The target is bacterial NADPH-dependent 7-cyano-7-deazaguanine reductase.

Target sequence: MDFTETPSADQLETFPNPKPGRDYSIEIICPEFTSVCPKTGQPDYGTIVFTYTPGEKCVELKSLKLYLQRFRNQGIFYEQVTNRLLDDFVEASQPVRCVVVSKWTPRGGISTNVTASYTAEQTRPG

Starting nanobody, numbered sequentially along its chain: QVQLQESGGGSVQAGGSLTLSCAASGYEDEKGFEGWFRQAPGKENEGVAAIMLSDGGETYADSVKGRFTISRDNAKDTVYLRMNSLKPEDTAIYYCASVVFDTEDNTPNMYWGQGTQVTVSS

This is the structural model for those sequences.
């Protein structure tokens, strides 16, 4: 499989939230994530977990899988990729809240987890 | 528990070829990565090539692209590294490695073989 294009938020498809206004949470667990360390050129392996409360739209899972696969050859630090995934997910689905957690295989006996979060601004009625 | 056994190492002249094999056992799931790392004397361990078990996607270190090919025989649970156009700088202990994702907490875990020596003479 040849993934020559840069991953983009445009790849993420959405569908209407079946319960708008309900405060519920969706957890999407994405093992088999890989990217490239920009400093060493070595592969990084991890699990990405998206947890979000949808607004008007939910994220379609096949499109999410394909979006994540495009990172396979991207040189990107753990911190950069986790924030990028959050930004793209938020751009596509405009959730009420979203948290992205990434968990990475150890390097030199050290394990890294990165957490990035977003909360939409709310407008209070008068 | 995942167990990995490498074979196929040896000595070869520059420009030659070798194929490494890694027999795996103990997999409960078909999810994860299998691949090869190498360590030359006095150097850090470096990733060489990997294959994703679920879709067969391959990755390679820049230093080996076009020369090395990873492949997998799913019936035998065996991954291969075909190394062509070998150079003295490819001399290293080559380790088979597997990344398996814990189904309960999604932690990626790494398992290693014992290594096989590849020596490339000038």
């Amino acid at each position: 499989m040849d993934f020559t294009e840069t991953p983009s938020a445009d790849q993420l498809e959405t569908f209407p939230n079946p319960k708008p206004g309900r405060d519920y949470s969706i957890e999407i667990i994405c093992p088999e994530f890989t990217s490239v360390c920009p400093k060493t050129g070595q592969p990084d392996y991890g699990t990405i977990v998206f947890t979000y409360t949808p607004g008007e739209k939910c994220v379609e899972l096949k499109s999410l899988k394909l979006y994540l696969q495009r990172f396979r050859n991207q040189g990107i630090f753990y911190e950069q990729v986790t924030n990028r995934l959050l930004d793209d997910f938020v751009e596509a689905s405009q959730p009420v809240r979203c948290v992205v957690v990434s968990k990475w295989t150890p390097r030199g006996g050290i394990s890294t987890n990165v957490t990035a979060s977003y909360t939409a601004e709310q407008t209070r009625p008068g | 528990q995942v167990q990995l056994q490498e074979s196929g190492g040896g000595s070869v002249q520059a420009g030659g070829s070798l194929t490494l094999s890694c027999a795996a056992s103990g997999y409960e799931d078909e999810k994860g990565f299998e691949g090869w790392f190498r360590q030359a004397p006095g150097k850090e361990n470096e990733g060489v090539a990997a294959i994703m078990l679920s879709d067969g996607g391959e990755t390679y270190a820049d230093s080996v692209k076009g020369r090395f090919t990873i492949s997998r025989d799913n019936a035998k649970d065996t991954v291969y590294l075909r190394m062509n156009s070998l150079k003295p700088e490819d001399t290293a202990i080559y380790y088979c490695a597997s990344v398996v994702f814990d189904t309960e907490d999604n932690t990626p875990n790494m398992y290693w073989g014992q290594g096989t020596q590849v020596t490339v003479s000038s």

All structures and binding effects are computed rather than measured, and may be mistaken.

Should M52Y+E104R be adopted, the target is predicted to be held more tightly. In the binder's CDR2, Met52 touches only target Glu32, whereas Tyr52 also reaches target Arg72 and hydrogen-bonds to target Thr34. Binder position 104, in CDR3, makes no lasting contact either way. Elsewhere, binder Phe37 gains contacts while binder Phe33 and Thr59 lose some. A ring with a hydroxyl plausibly suits this polar patch, although neither replacement is tested alone. This variant becomes the reference, the design on which later variants are built and against which they are compared.

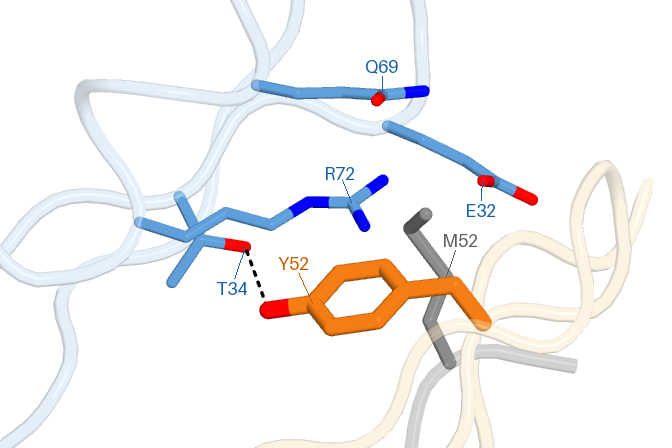
M52Y, with the old side chain in gray, the new in orange, and target Glu32, Thr34, Gln69 and Arg72 in blue. Only one of the repeated predictions is pictured each time, with dashes for its possible hydrogen bonds; the text goes by what most predictions agree on, which may be fewer bonds.

If S54L+D55L is made, the binder is expected to bind far worse, and it cannot be placed reliably on the target. In the reference CDR2, Ser54 hydrogen-bonds to target Glu32, while Asp55 hydrogen-bonds to target Gln69 and forms a salt bridge with target Arg72. Leucine side chains can make none of these bonds, which may explain the loss.

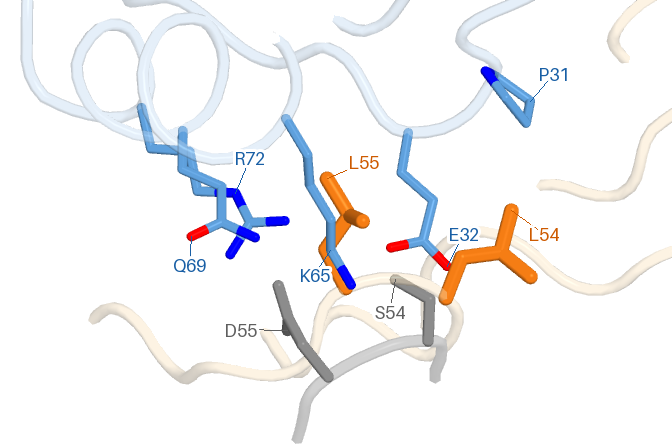
S54L+D55L overlaid on the reference pose, near target Glu32, Lys65, Gln69 and Arg72.

After F101M+P108N, the binder is predicted to bind much more loosely, with no dependable binding arrangement. In the reference CDR3, Phe101 rests against target Pro31, Glu32 and Thr47, and Pro108 against target Lys103, Trp104 and Thr105. Exchanging both rings for flexible side chains probably undermines that fit.

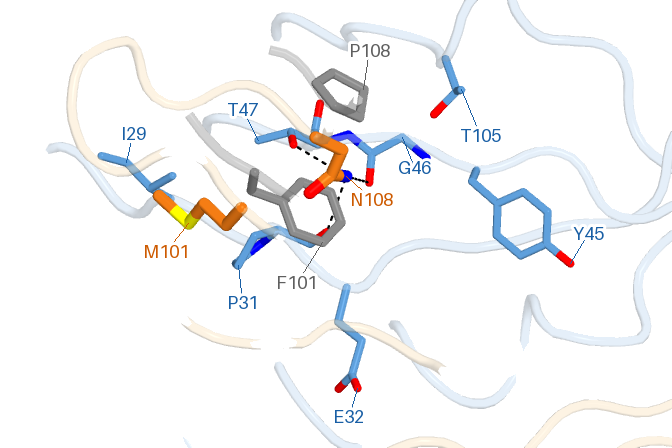
F101M+P108N beside target Pro31, Glu32, Thr47 and Thr105.

Should F33L+F101Y be adopted, a tighter hold on the target is expected. Leu33, in the binder's CDR1, keeps the phenylalanine's contact with target Tyr45. Binder Tyr101 stays against target Pro31 and Glu32, giving up contact with Thr47 but hydrogen-bonding to the Glu32 backbone. Binder Pro108 also gains target Gly46. The added hydroxyl may anchor the ring, though either replacement could contribute. Both enter the reference.

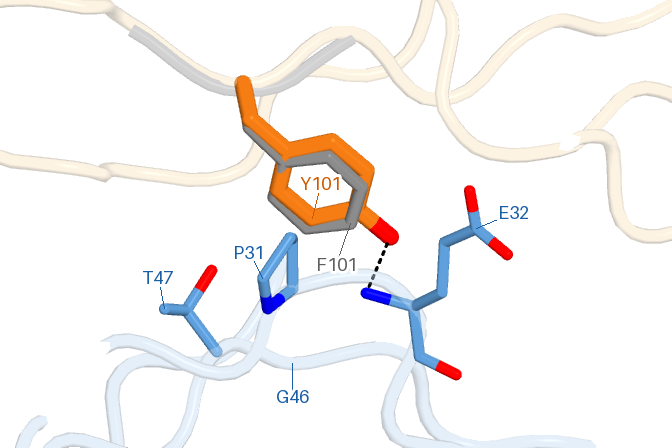
F101Y beside target Pro31, Glu32, Gly46 and Thr47.

If D55N+N106S is made, modelled binding is far worse. Binder Asn55 loses the salt bridge to target Arg72 and the hydrogen bond to Gln69, and neighbouring Ser54 loses its backbone bond to target Glu32. In CDR3, Ser106 keeps the backbone bond to target Thr47 but no longer reaches Ile29. These losses apparently outweigh any relief from removing a negative charge near target Glu32.

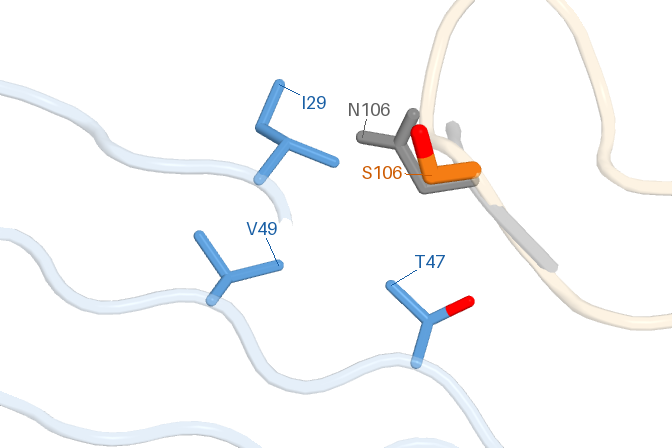
N106S beside target Ile29, Thr47 and Val49.

After K31Y+G57S, the binder is predicted to bind tighter. In CDR1, Lys31 only grazes target Glu32, whereas Tyr31 lies against both Pro31 and Glu32 of the target. In CDR2, Ser57 hydrogen-bonds to target Arg72, which glycine hardly reaches. Binder Gly32 and Leu53 gain backbone bonds to target Glu32, binder Asp55 shifts its salt bridge from target Arg72 to Lys65, and binder Tyr52 loses some packing. The gain may reflect both loops settling around target Glu32. The pair is carried forward as the new reference.

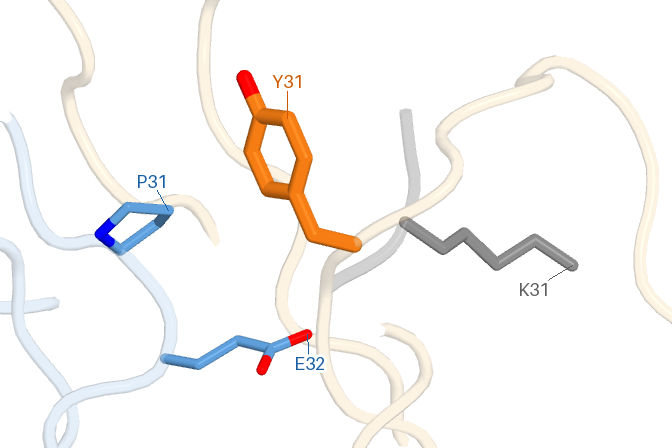
K31Y beside target Pro31 and Glu32, with the old binder overlaid on the new pose.

Should Y31W+P108F be adopted, the target is expected to be held far more weakly, and no credible complex emerges. Binder Tyr31 already sits against target Pro31 and Glu32, and binder Pro108 against target Gly46 and Lys103 to Thr105. Larger rings may not fit, and removing proline may also loosen CDR3.

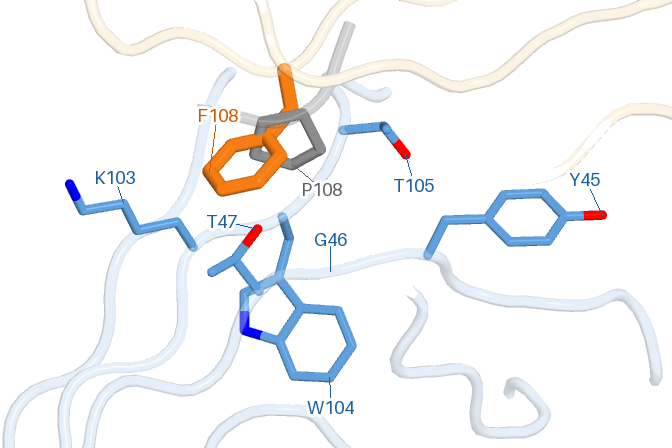
P108F overlaid on the reference pose, near target Gly46, Lys103, Trp104 and Thr105.

If Y101F+N106G is made, the binder is predicted to bind worse. Its Phe101 remains on target Pro31 and Glu32 but loses the hydrogen bond and the contact that Tyr101 now makes with target Thr47. Binder Gly106 keeps its backbone bond but leaves target Ile29, and binder Leu53 loses its bond to target Glu32. The retained ring may limit the damage.

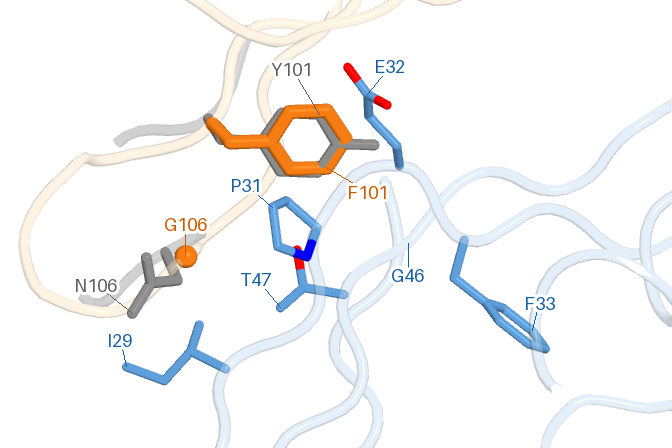
Y101F+N106G beside target Ile29, Pro31, Glu32 and Thr47.

After Y52E+Y101T, computed binding is much looser and the binder's position is uncertain. Both reference tyrosines lean on target Glu32. Glutamate would bring a like charge close to that residue, while threonine is probably too short to stand in for the ring and its hydroxyl.

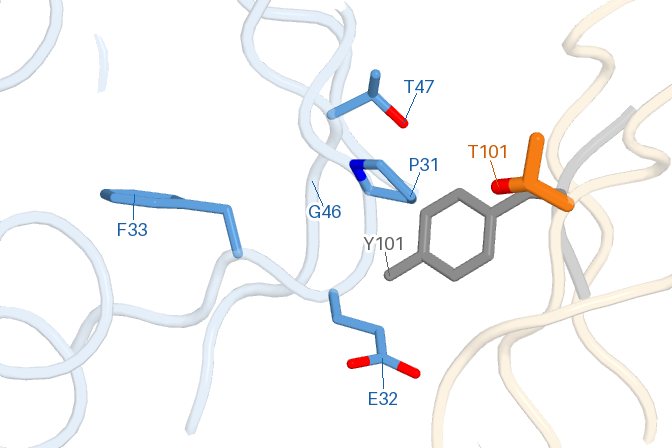
Y101T overlaid on the reference pose, near target Pro31, Glu32 and Thr47.

Should E58L+Y101A be adopted, a far weaker hold is predicted. Binder position 58, in CDR2, has no stable contact before or after. Binder Ala101 touches only target Pro31, losing Glu32 and Thr47, while binder Phe37 and Met110 come away from target Pro43 and Tyr45, respectively. This suggests that the ring supports the wider interface, although an indirect effect of E58L cannot be excluded.

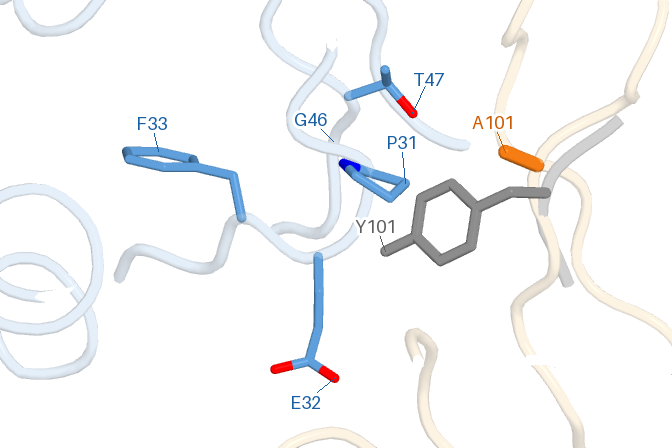
Y101A beside target Pro31, Glu32 and Thr47.

If Y101F+P108S is made, the binder is expected to bind worse. Its Phe101 again lacks the bond to the target's Glu32 backbone, and Ser108 merely brushes target Trp104 to Pro106 in place of proline's close fit. Binder Leu53 and Asn106 also lose backbone bonds to the target, consistent with less securely seated loops.

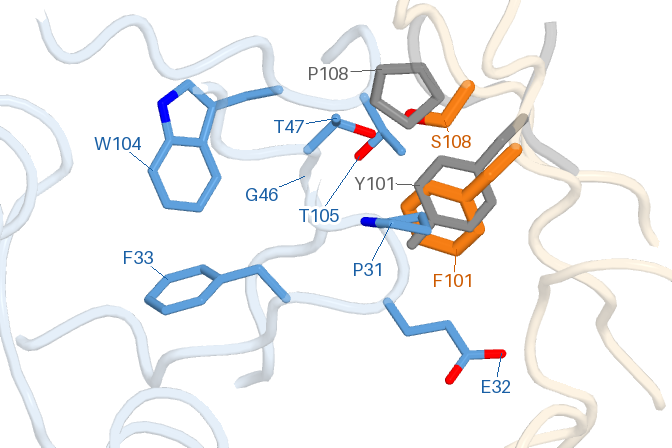
Y101F+P108S beside target Pro31, Glu32, Gly46, Trp104 and Thr105.

After Y52F+L53I, the binder is predicted to bind much more loosely. Its Phe52 still lies against target Glu32 and Arg72 but cannot hydrogen-bond to Thr34. Binder Ile53 loses the backbone bond to target Glu32, perhaps because branching near the backbone shifts the loop. Even conservative replacements appear costly when they remove these bonds together.

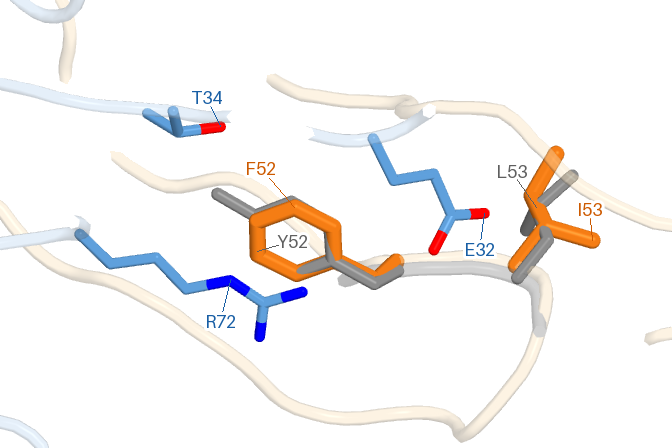
Y52F+L53I beside target Glu32, Thr34 and Arg72.

Should Y101P+M110I be adopted, the modelled hold on the target is far weaker. Binder Pro101 retains only target Pro31, and Ile110, also in CDR3, loses methionine's contact with target Tyr45. Both new side chains probably lack the necessary reach, and proline may distort the loop.

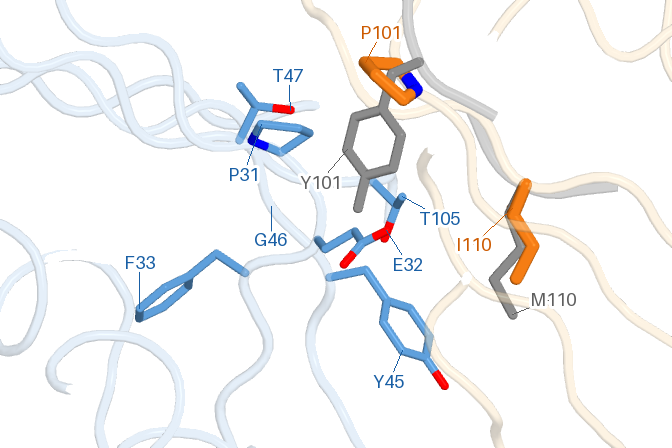
Y101P+M110I beside target Pro31, Glu32, Tyr45 and Thr47.

If Y52W+Y101R is made, predicted binding is far worse. No trustworthy arrangement is found, so new contacts cannot explain the result. Tryptophan may be too bulky beside target Glu32, Thr34 and Arg72. Arginine could in principle pair with Glu32, but lacks the aromatic ring that covers target Pro31.

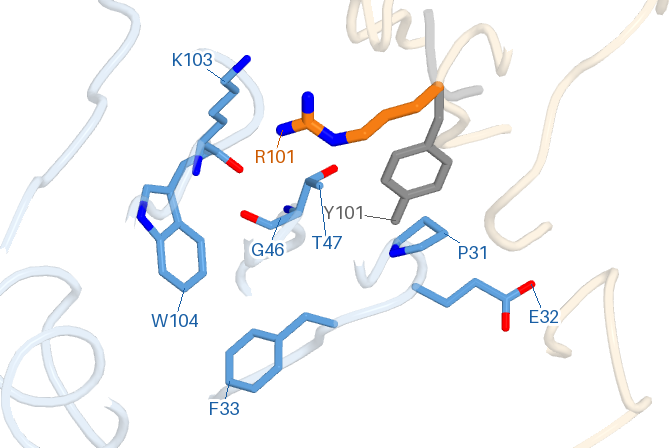
Y101R overlaid on the reference pose, near target Pro31, Glu32, Thr47 and Lys103.

After G32Y+N106Q, the binder is expected to bind more loosely. In CDR1, Tyr32 loses glycine's backbone bond to target Glu32. Binder Gln106 preserves the contacts with target Ile29 and Thr47, while binder Asp55 returns from target Lys65 to Arg72. Glycine may permit a close approach that tyrosine prevents, though the replacements are not separated.

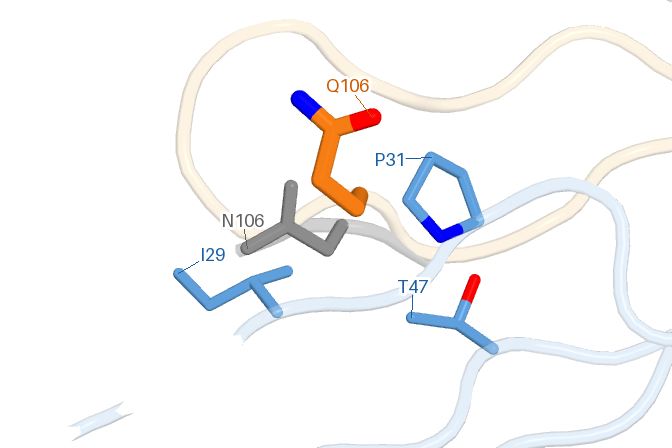
N106Q beside target Ile29, Pro31 and Thr47.

Should Y52L+Y101H be adopted, the target is predicted to be held far more weakly, with no well-defined complex. Binder Leu52 cannot reproduce the hydrogen bond to target Thr34, and His101, although aromatic, may be too short to reach the target's Glu32 backbone. The reference is unchanged.

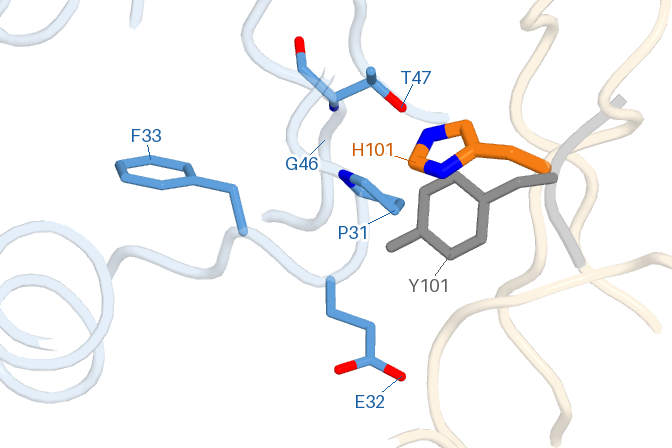
Y101H overlaid on the reference pose, near target Pro31, Glu32 and Thr47.

The best design overall carries K31Y+F33L+M52Y+G57S+F101Y+E104R. It is predicted to bind far better than the starting nanobody, and its interface is modelled with confidence.

Final sequence: QVQLQESGGGSVQAGGSLTLSCAASGYEDEYGLEGWFRQAPGKENEGVAAIYLSDGSETYADSVKGRFTISRDNAKDTVYLRMNSLKPEDTAIYYCASVVYDTRDNTPNMYWGQGTQVTVSS

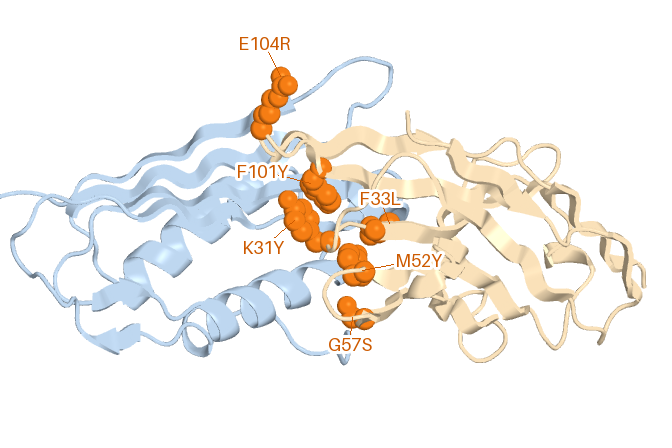
The final complex, with the target in pale blue, the binder in pale orange and the side chains that differ from the start as orange spheres.

The predictions favor a binder that surrounds target Glu32 with aromatic rings and hydrogen bonds, although paired replacements leave each position's share an inference. Tyrosine suits binder positions 31, 52 and 101, with the latter two bonding to target Thr34 and the Glu32 backbone. Binder Gly32 and Leu53 supply backbone bonds. Elsewhere in CDR2, small polar side chains are favored: Ser54 for target Glu32, Ser57 for target Arg72, and negatively charged Asp55 for target Lys65 and Gln69.

Beyond that patch, the favored design places hydrophobic Leu33, Phe37, Val99 and Met110 around target Tyr45, Pro108 against target Lys103 to Thr105, and a side chain at 106 long enough to reach target Ile29. The predictions argue against removing the ring or hydroxyl at binder positions 52 and 101, putting leucines at 54 and 55, neutralizing Asp55, replacing Pro108, or adding bulk through tryptophan at 31 or 52 or tyrosine at 32.